Designing a helical minibinder for a bacterial transcriptional regulator

The starting design is an 85-residue minibinder that lays two helices against a transcriptional regulator from Pallidibacillus thermolactis, or possibly one domain of it. Every structure and binding outcome here is computed, not measured.

Target sequence: MRLLHMTKEERKKCIKNVEKHFRNYNNYKISLSNLERQLSIASSDNPRYYSPPHSNKHSSEKFIKSEIEFMKMLIETIDKALTELSDIEREFVQYRYFNKWTVNKTALEMGYSEKAIFTIRNQVMDKLIIGLGSLSFMQ

Starting binder: MSEEERRAALTEQLLEMLDFMKELEEYIRRLERRVRERERERRESGDDEPGGSAEDRYIAYAYETAREMQRLLAEYVRNLLEALQ

The two are predicted to dock like this:
């Protein structure tokens, strides 16, 4: 299922954006982990910690919290989109984007021709453009 | 990091988030137009299925997700502006 009325150019741009997000998925998870650690430090109530006089602790905490919520939304959107894929389609995504294998290596590992791999890719992209929603239009 | 470098980094982040907000608003407008088109198409065809077609449900899901992201992004930008004060 995909949005109707996409031009070929719009579809190509959406595919590039989808590919970017999936290639960065693990980086988003690492970033979220780092932000959660930063929040834990910033919200510490240990009296031995001193805040510099010019520090805006409350604004820093709110900033980190909002960054965490935004990063969670990115990751959750990708996770939900992955649930819409078949087992074969998820395997393709794993090899192509999470393992960063070439099309040829992916095709060989999955036991498919190049033509079959391009069919699977198109089916995957039709689902992911919808599943990522606004992320498919954001660079 | 100096205060000037911190402010420059936060400003760069702000500009990036404003670009995201612009693209998100454009996407939301596209979804709103599609919803109106689907409503017209259903009315003209006499199709009165409860809940609409599978496409109608996907469009509604995409719209609600985009609106939620818009709310989160607006809060992030507001907090970023406060951090710059």
């Amino acid at each position: 299922m995909r949005l109707l009325h996409m031009t070929k150019e719009e579809r190509k741009k959406c595919i590039k954006n989808v590919e970017k997000h999936f290639r960065n998925y693990n980086n988003y998870k690492i970033s979220l982990s780092n932000l959660e650690r930063q929040l834990s430090i910033a919200s510490s109530d240990n009296p031995r910690y001193y805040s510099p006089p010019h520090s805006n602790k409350h604004s820093s905490e709110k900033f980190i919290k909002s960054e965490i919520e935004f990063m969670k939304m990115l990751i959750e959107t990708i996770d939900k989109a992955l649930t819409e894929l078949s087992d074969i389609e998820r395997e393709f995504v794993q090899y192509r984007y999470f393992n960063k294998w070439t099309v040829n290596k992916t095709a060989l590992e999955m036991g498919y021709s190049e033509k079959a791999i391009f069919t699977i890719r198109n089916q995957v992209m039709d689902k992911l453009i919808i599943g990522l929603g606004s992320l498919s239009f954001m660079q | 990091m100096s205060e000037e470098e911190r402010r420059a980094a936060l400003t760069e982040q702000l500009l990036e988030m404003l670009d995201f907000m612009k693209e998100l608003e454009e996407y939301i407008r596209r979804l709103e137009r599609r919803v109106r088109e689907r409503e017209r198409e259903r009315r003209e065809s006499g199709d009165d299925e409860p809940g609409g077609s599978a496409e109608d449900r996907y469009i509604a899901y995409a719209y609600e997700t985009a609106r939620e992201m818009q709310r989160l992004l607006a809060e992030y930008v507001r907090n970023l502006l406060e951090a710059l004060q």

The binder's first helix rests F20, E23 and Y27 against the target's C-terminal stretch, while its R30 forms a salt bridge with target E10. The second helix follows a target helix from K62 to M73, touching it through binder residues including M69, L73, Y76 and N79. Each round makes substitutions in the parent sequence, meaning the best design so far.

Does the Y61H/A66D/Y76R variant bind less well than the parent sequence? Yes, the prediction is weaker binding, with no reliable pose. Binder Y76 had lain along target F63, S66 and E67, hydrogen bonding to E67, while the other two positions made only glancing contact. Losing that ring may matter, but the three substitutions can't be separated.

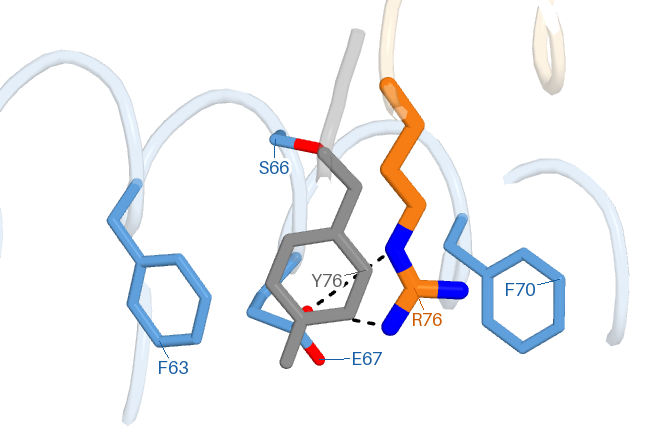
Y76R near target F63, S66, E67 and F70, with the old side chain gray, the new one orange and target residues blue. Dashes in these pictures mark polar contacts in a single prediction; the description keeps to bonds found in a majority of the models.

Is L10Q something I'd regret ordering? Not really; predicted binding is about the same. The binder's leucine sat against target F63, which the polar glutamine only brushes, so this contact seems dispensable.

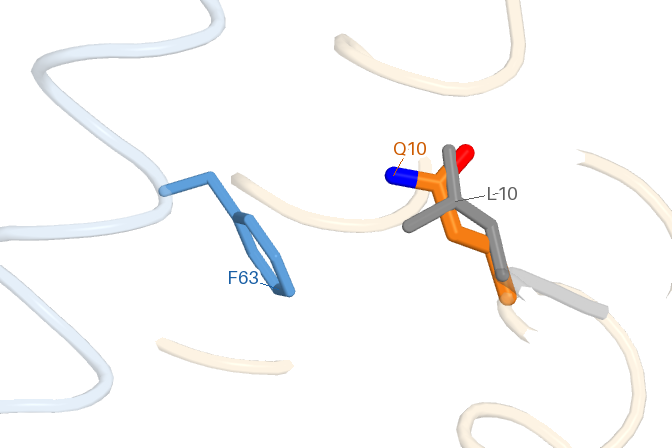
L10Q beside target F63.

How does Y27R/E75L/E82Y change binding? It leaves predicted binding about as is, though in a different pose. Binder residue 27 trades target G133, S134 and F137 for contact with F70 and a salt bridge to E67. The binder's salt bridge from position 82 to target K62 disappears, and position 75 stays marginal. With the pose changed, this says little about each position in the original arrangement.

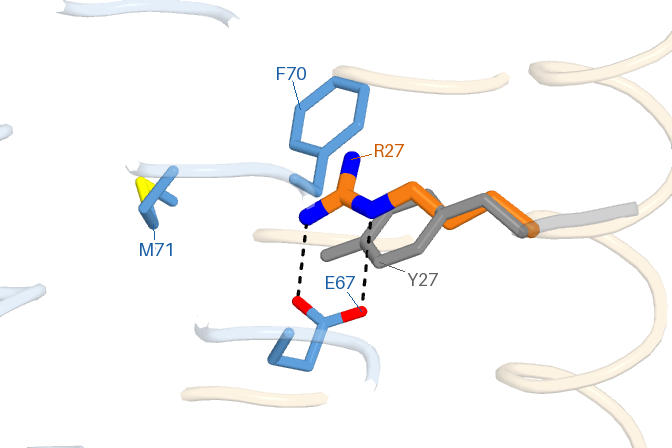
Y27R with target E67, F70 and M71, the old binder laid onto the new pose.

Does E23Q/R30S/L80P weaken binding? Yes, in the prediction, which settles on no dependable pose. The original residues touched target M138, E10 with F137, and F63, respectively. Serine can't make the salt bridge to E10, and proline tends to disrupt helices, so either could contribute.

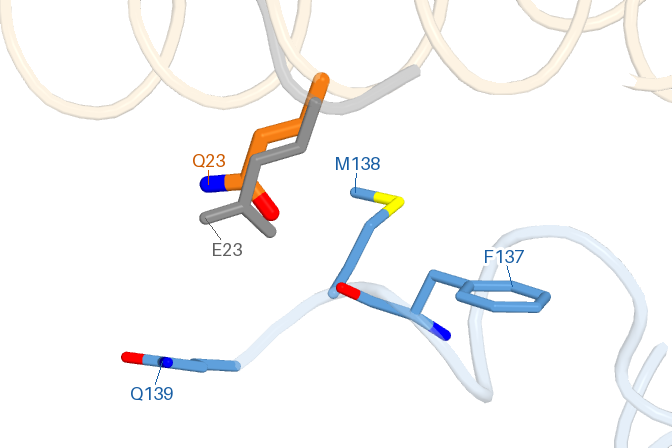
E23Q near target F137, M138 and Q139, the variant laid onto the earlier design's pose.

Would I regret ordering E23F/R34K/E37M? Not really; computed binding hardly moves. Binder F23 only grazes target K13 and F137 instead of resting on M138, K34 loses the arginine's hydrogen bond to target H5, and M37 finds no lasting partner. These edge contacts appear to be negotiable.

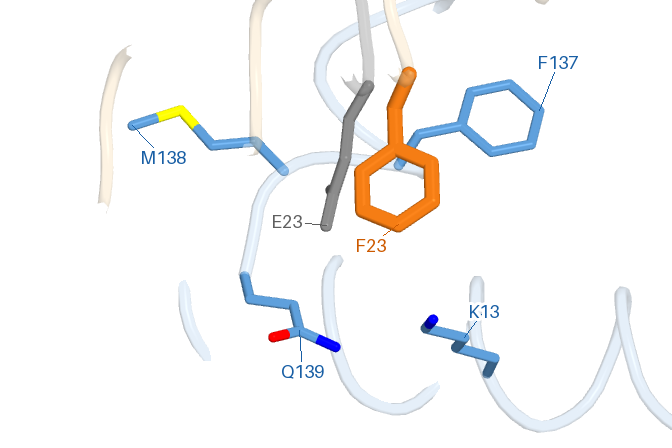
E23F among target K13, F137, M138 and Q139.

What does R30I/I59L/L80I do to binding? It leaves modelled binding roughly unchanged. Binder I30 gives up the salt bridge to target E10, L59 loses a faint touch on target L3, and I80 loosens against target F63. The starting design evidently can manage without that bridge.

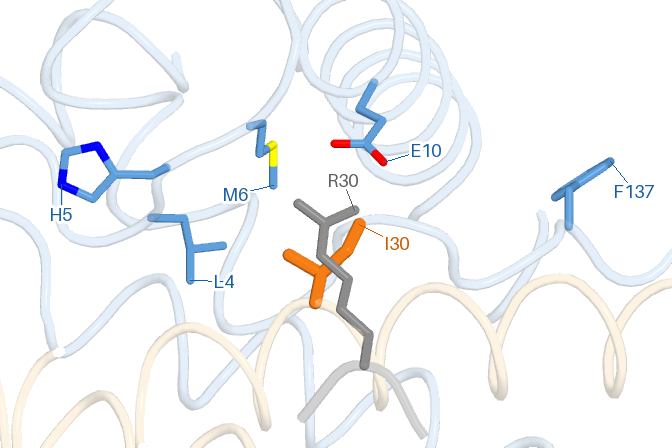
R30I near target L4, H5, M6, E10 and F137.

Does the M69F variant bind less well than the parent sequence? No, it is predicted to bind far better. The binder's methionine reached target M73 and L135. Phenylalanine keeps both and adds F70, L74 and T77, suggesting that a broad, rigid ring fills this largely hydrophobic pocket more completely. Elsewhere, binder Y58 gains a hydrogen bond to the backbone of target I130. M69F joins the parent sequence.

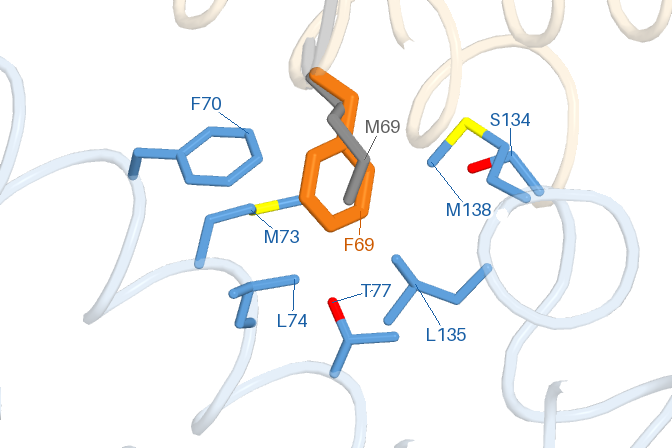
M69F among target F70, M73, L74, T77, S134, L135 and M138.

Is E37R an order I'd regret? Probably; predicted binding gets worse. Neither side chain holds a steady contact with the target, yet binder R30 loses its salt bridge to target E10. The charge reversal may act indirectly, but the contacts don't establish how.

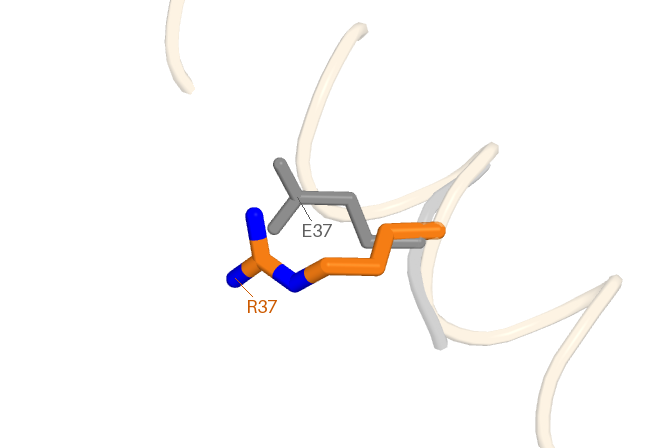
E37R, with the old binder laid onto the new pose and no target residue close enough to draw.

How does N79T affect binding? It erodes predicted binding. Binder T79 still touches target K62 and F63 and makes a hydrogen bond to S66, but the asparagine's bond to the K62 backbone is gone. The shorter, branched threonine probably can't reach it.

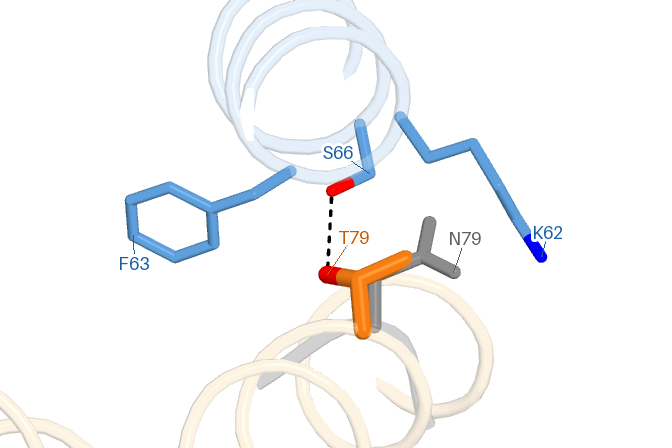
N79T beside target K62, F63 and S66.

Does R30L/E55Q/F69I bind less well than the parent sequence? Yes, far less well in the model. Binder I69 keeps target M73 and L135 but lets go of F70, L74 and T77. L30 loses the arginine's bonds to target H5 and E10, while Q55 settles against target L3. An underfilled pocket is a plausible cause, though it isn't isolated here.

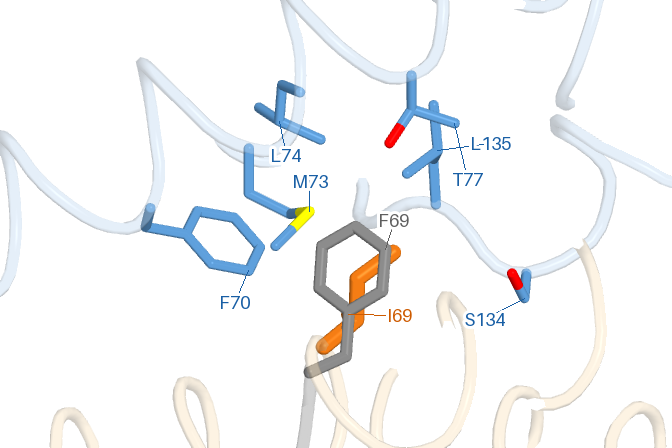
F69I among target F70, M73, L74, T77, S134 and L135.

Would Y58W/F69M/E75R be a regrettable order? Probably; predicted binding gets much worse, and no convincing pose emerges. Methionine undoes the earlier gain at binder position 69, and tryptophan removes the tyrosine that hydrogen bonded to target I130. Binder E75 had only skimmed target S66. The reversion likely explains part of the drop.

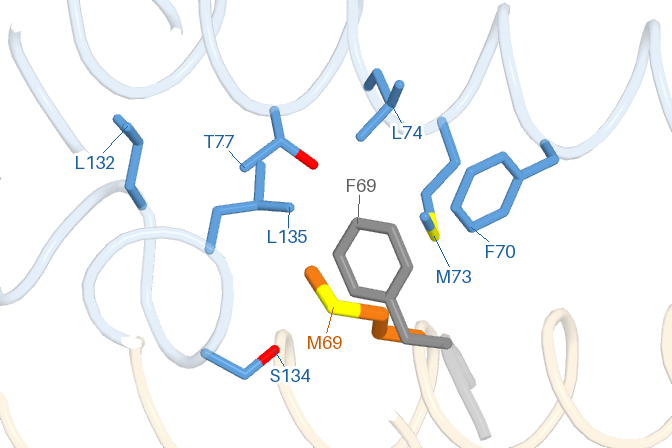
F69M among target F70, M73, L74, T77, L132, S134 and L135.

How does Y58L/Y61S/A62S change binding? It boosts predicted binding greatly. Binder L58 gives up the hydrogen bond to target I130 but nestles against M1, L3 and I130. S61 drops the tyrosine's contact with target K80, and S62 picks up target L3. Farther away, binder Q13 now hydrogen bonds to target E67, and binder M17 meets target F70. Smaller side chains at 58 and 61 may let the helices seat better, although no single substitution can claim the gain. All three enter the parent sequence.

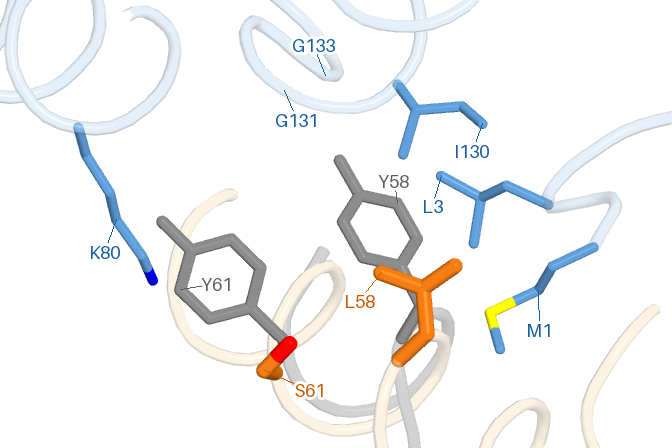
Y58L and Y61S with target M1, L3, K80, I130, G131 and G133.

Does F69W/L73Y/E82V bind less well than this parent sequence? Yes, computed binding is far weaker. Binder W69 stays in the pocket but loses target T77, Y73 still touches target F70, and V82 can't form the salt bridge to target K62. Binder M17 and F20 both come off target F70, which hints that the bulkier rings crowd this area.

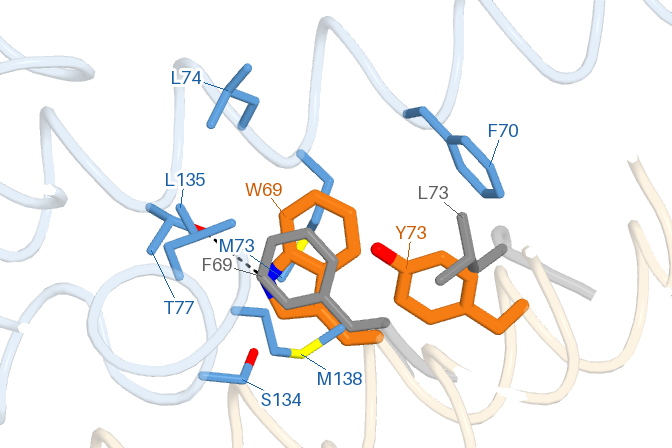
F69W and L73Y with target F70, M73, L74, T77, S134, L135 and M138.

Is L10F/Y27E/E82D something I'd regret ordering? Probably; the prediction is much worse and offers no trustworthy pose. Binder Y27 had covered target L4, G133, S134 and F137, a mostly nonpolar patch that seems a poor home for glutamate. The other substitutions alter contacts with target F63 and K62, so the blame may be shared.

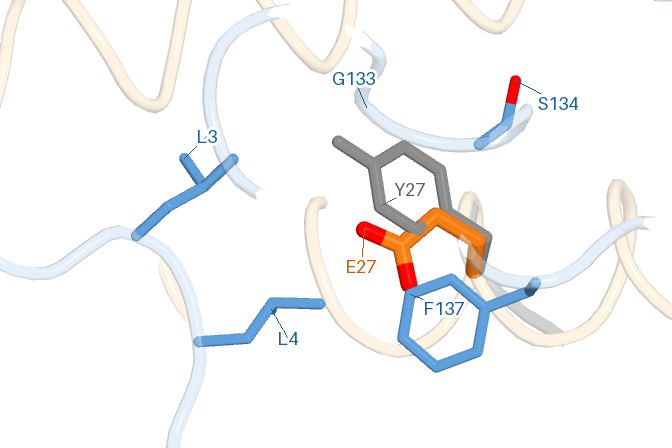
Y27E near target L3, L4, G133, S134 and F137, the variant laid onto the earlier design's pose.

What does Y27F do to binding? It erodes modelled binding. Without the hydroxyl, the binder's ring retains target G133, S134 and F137 but loses L4, and binder Q13's hydrogen bond to target E67 also goes. Tyrosine's extra reach may help span this patch.

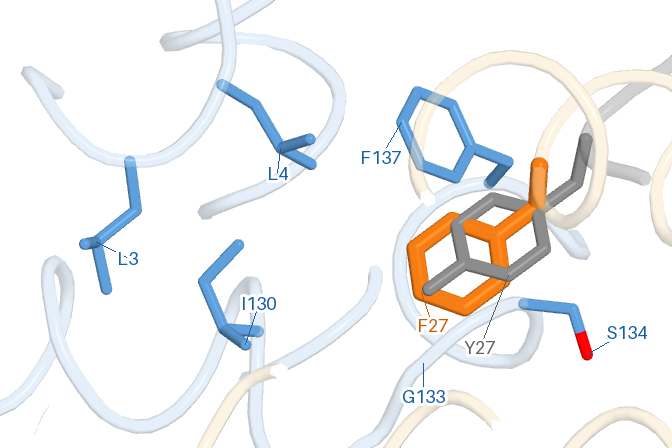
Y27F with target L3, L4, I130, G133, S134 and F137.

Does Y76R alone bind less well than the parent sequence? Yes, less well by prediction. The binder's arginine makes a salt bridge with target E67 and touches S66 and F70, but abandons F63. The charge pair apparently can't replace a tyrosine that offers both an aromatic face and a hydrogen bond, which also fits the first round.

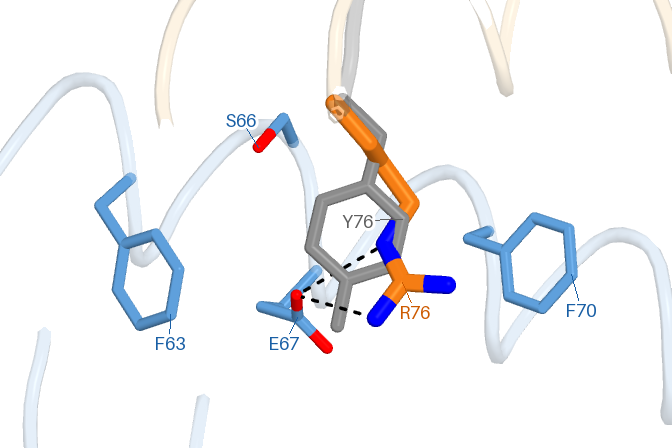
Y76R beside target F63, S66, E67 and F70.

Would I regret ordering N79W? Probably; predicted binding falls sharply, with no credible pose. In this parent sequence, binder N79 hydrogen bonds to both target S66 and the K62 backbone. Tryptophan is likely too bulky to fit there and reproduce those bonds.

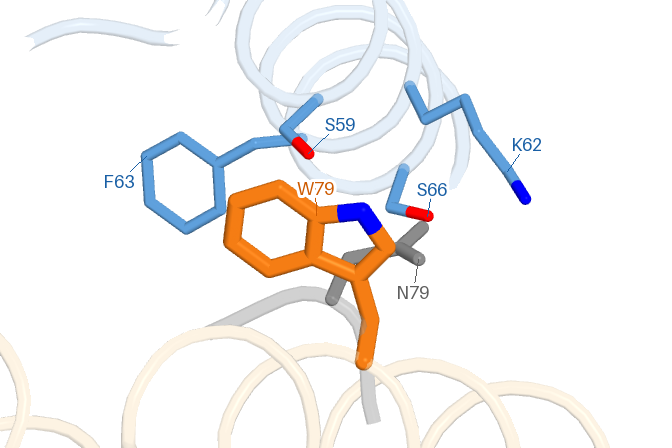
N79W near target S59, K62, F63 and S66.

How does F69G change binding? It erodes predicted binding severely, and the model can't place the binder with confidence. Glycine removes the ring that met target F70, M73, L74, T77 and L135, presumably emptying the pocket and perhaps loosening the binder's helix too.

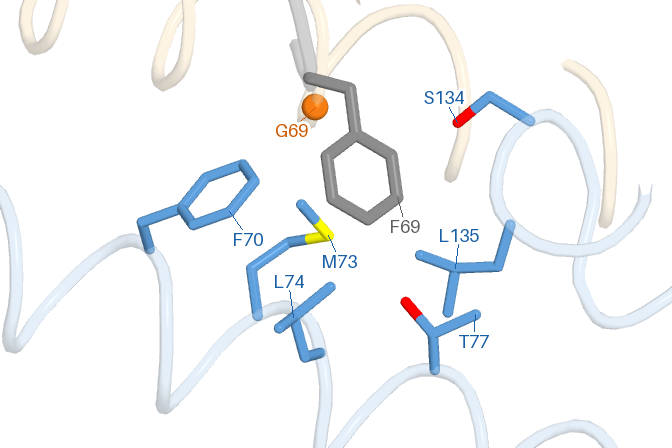
F69G among target F70, M73, L74, T77, S134 and L135.

The best design overall carries Y58L/Y61S/A62S/M69F. It is predicted to bind far better than the start, with a confidently modelled interface.

Final binder: MSEEERRAALTEQLLEMLDFMKELEEYIRRLERRVRERERERRESGDDEPGGSAEDRLIASSYETAREFQRLLAEYVRNLLEALQ

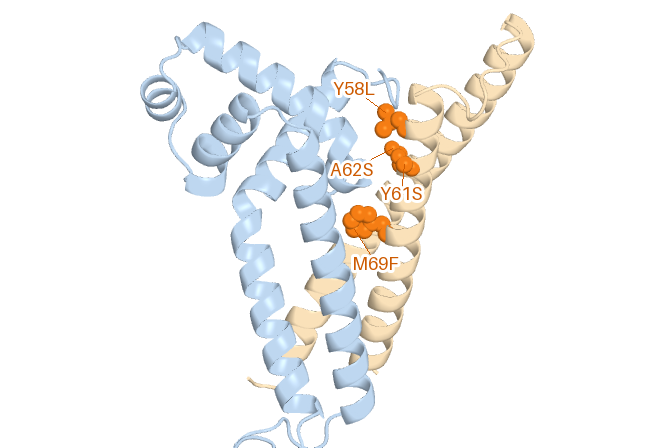
The whole final complex, with the target pale blue, the binder pale orange and side chains that differ from the start as orange spheres.

Above all, the predictions favor phenylalanine at binder position 69, filling the pocket formed by target F70, M73, L74, T77 and L135. Methionine and glycine do much worse there, as do the combinations containing isoleucine or tryptophan. They also favor tyrosine at binder 76 against target F63 and E67, asparagine at binder 79 bonding to target K62 and S66, and, in this pose, tyrosine at binder 27 spanning target L4 and F137. Near the target's N-terminus and I130, the favored arrangement is binder L58, S61 and S62, tested only as a set.

Edge positions such as binder 10, 23 and 34 look more forgiving, at least in the starting design. The predictions argue against shrinking the central ring, putting a bulky or branched residue in place of the asparagine, trading binder Y76 for a salt bridge, or assuming that a charge reversal outside the interface, like binder E37R, comes free.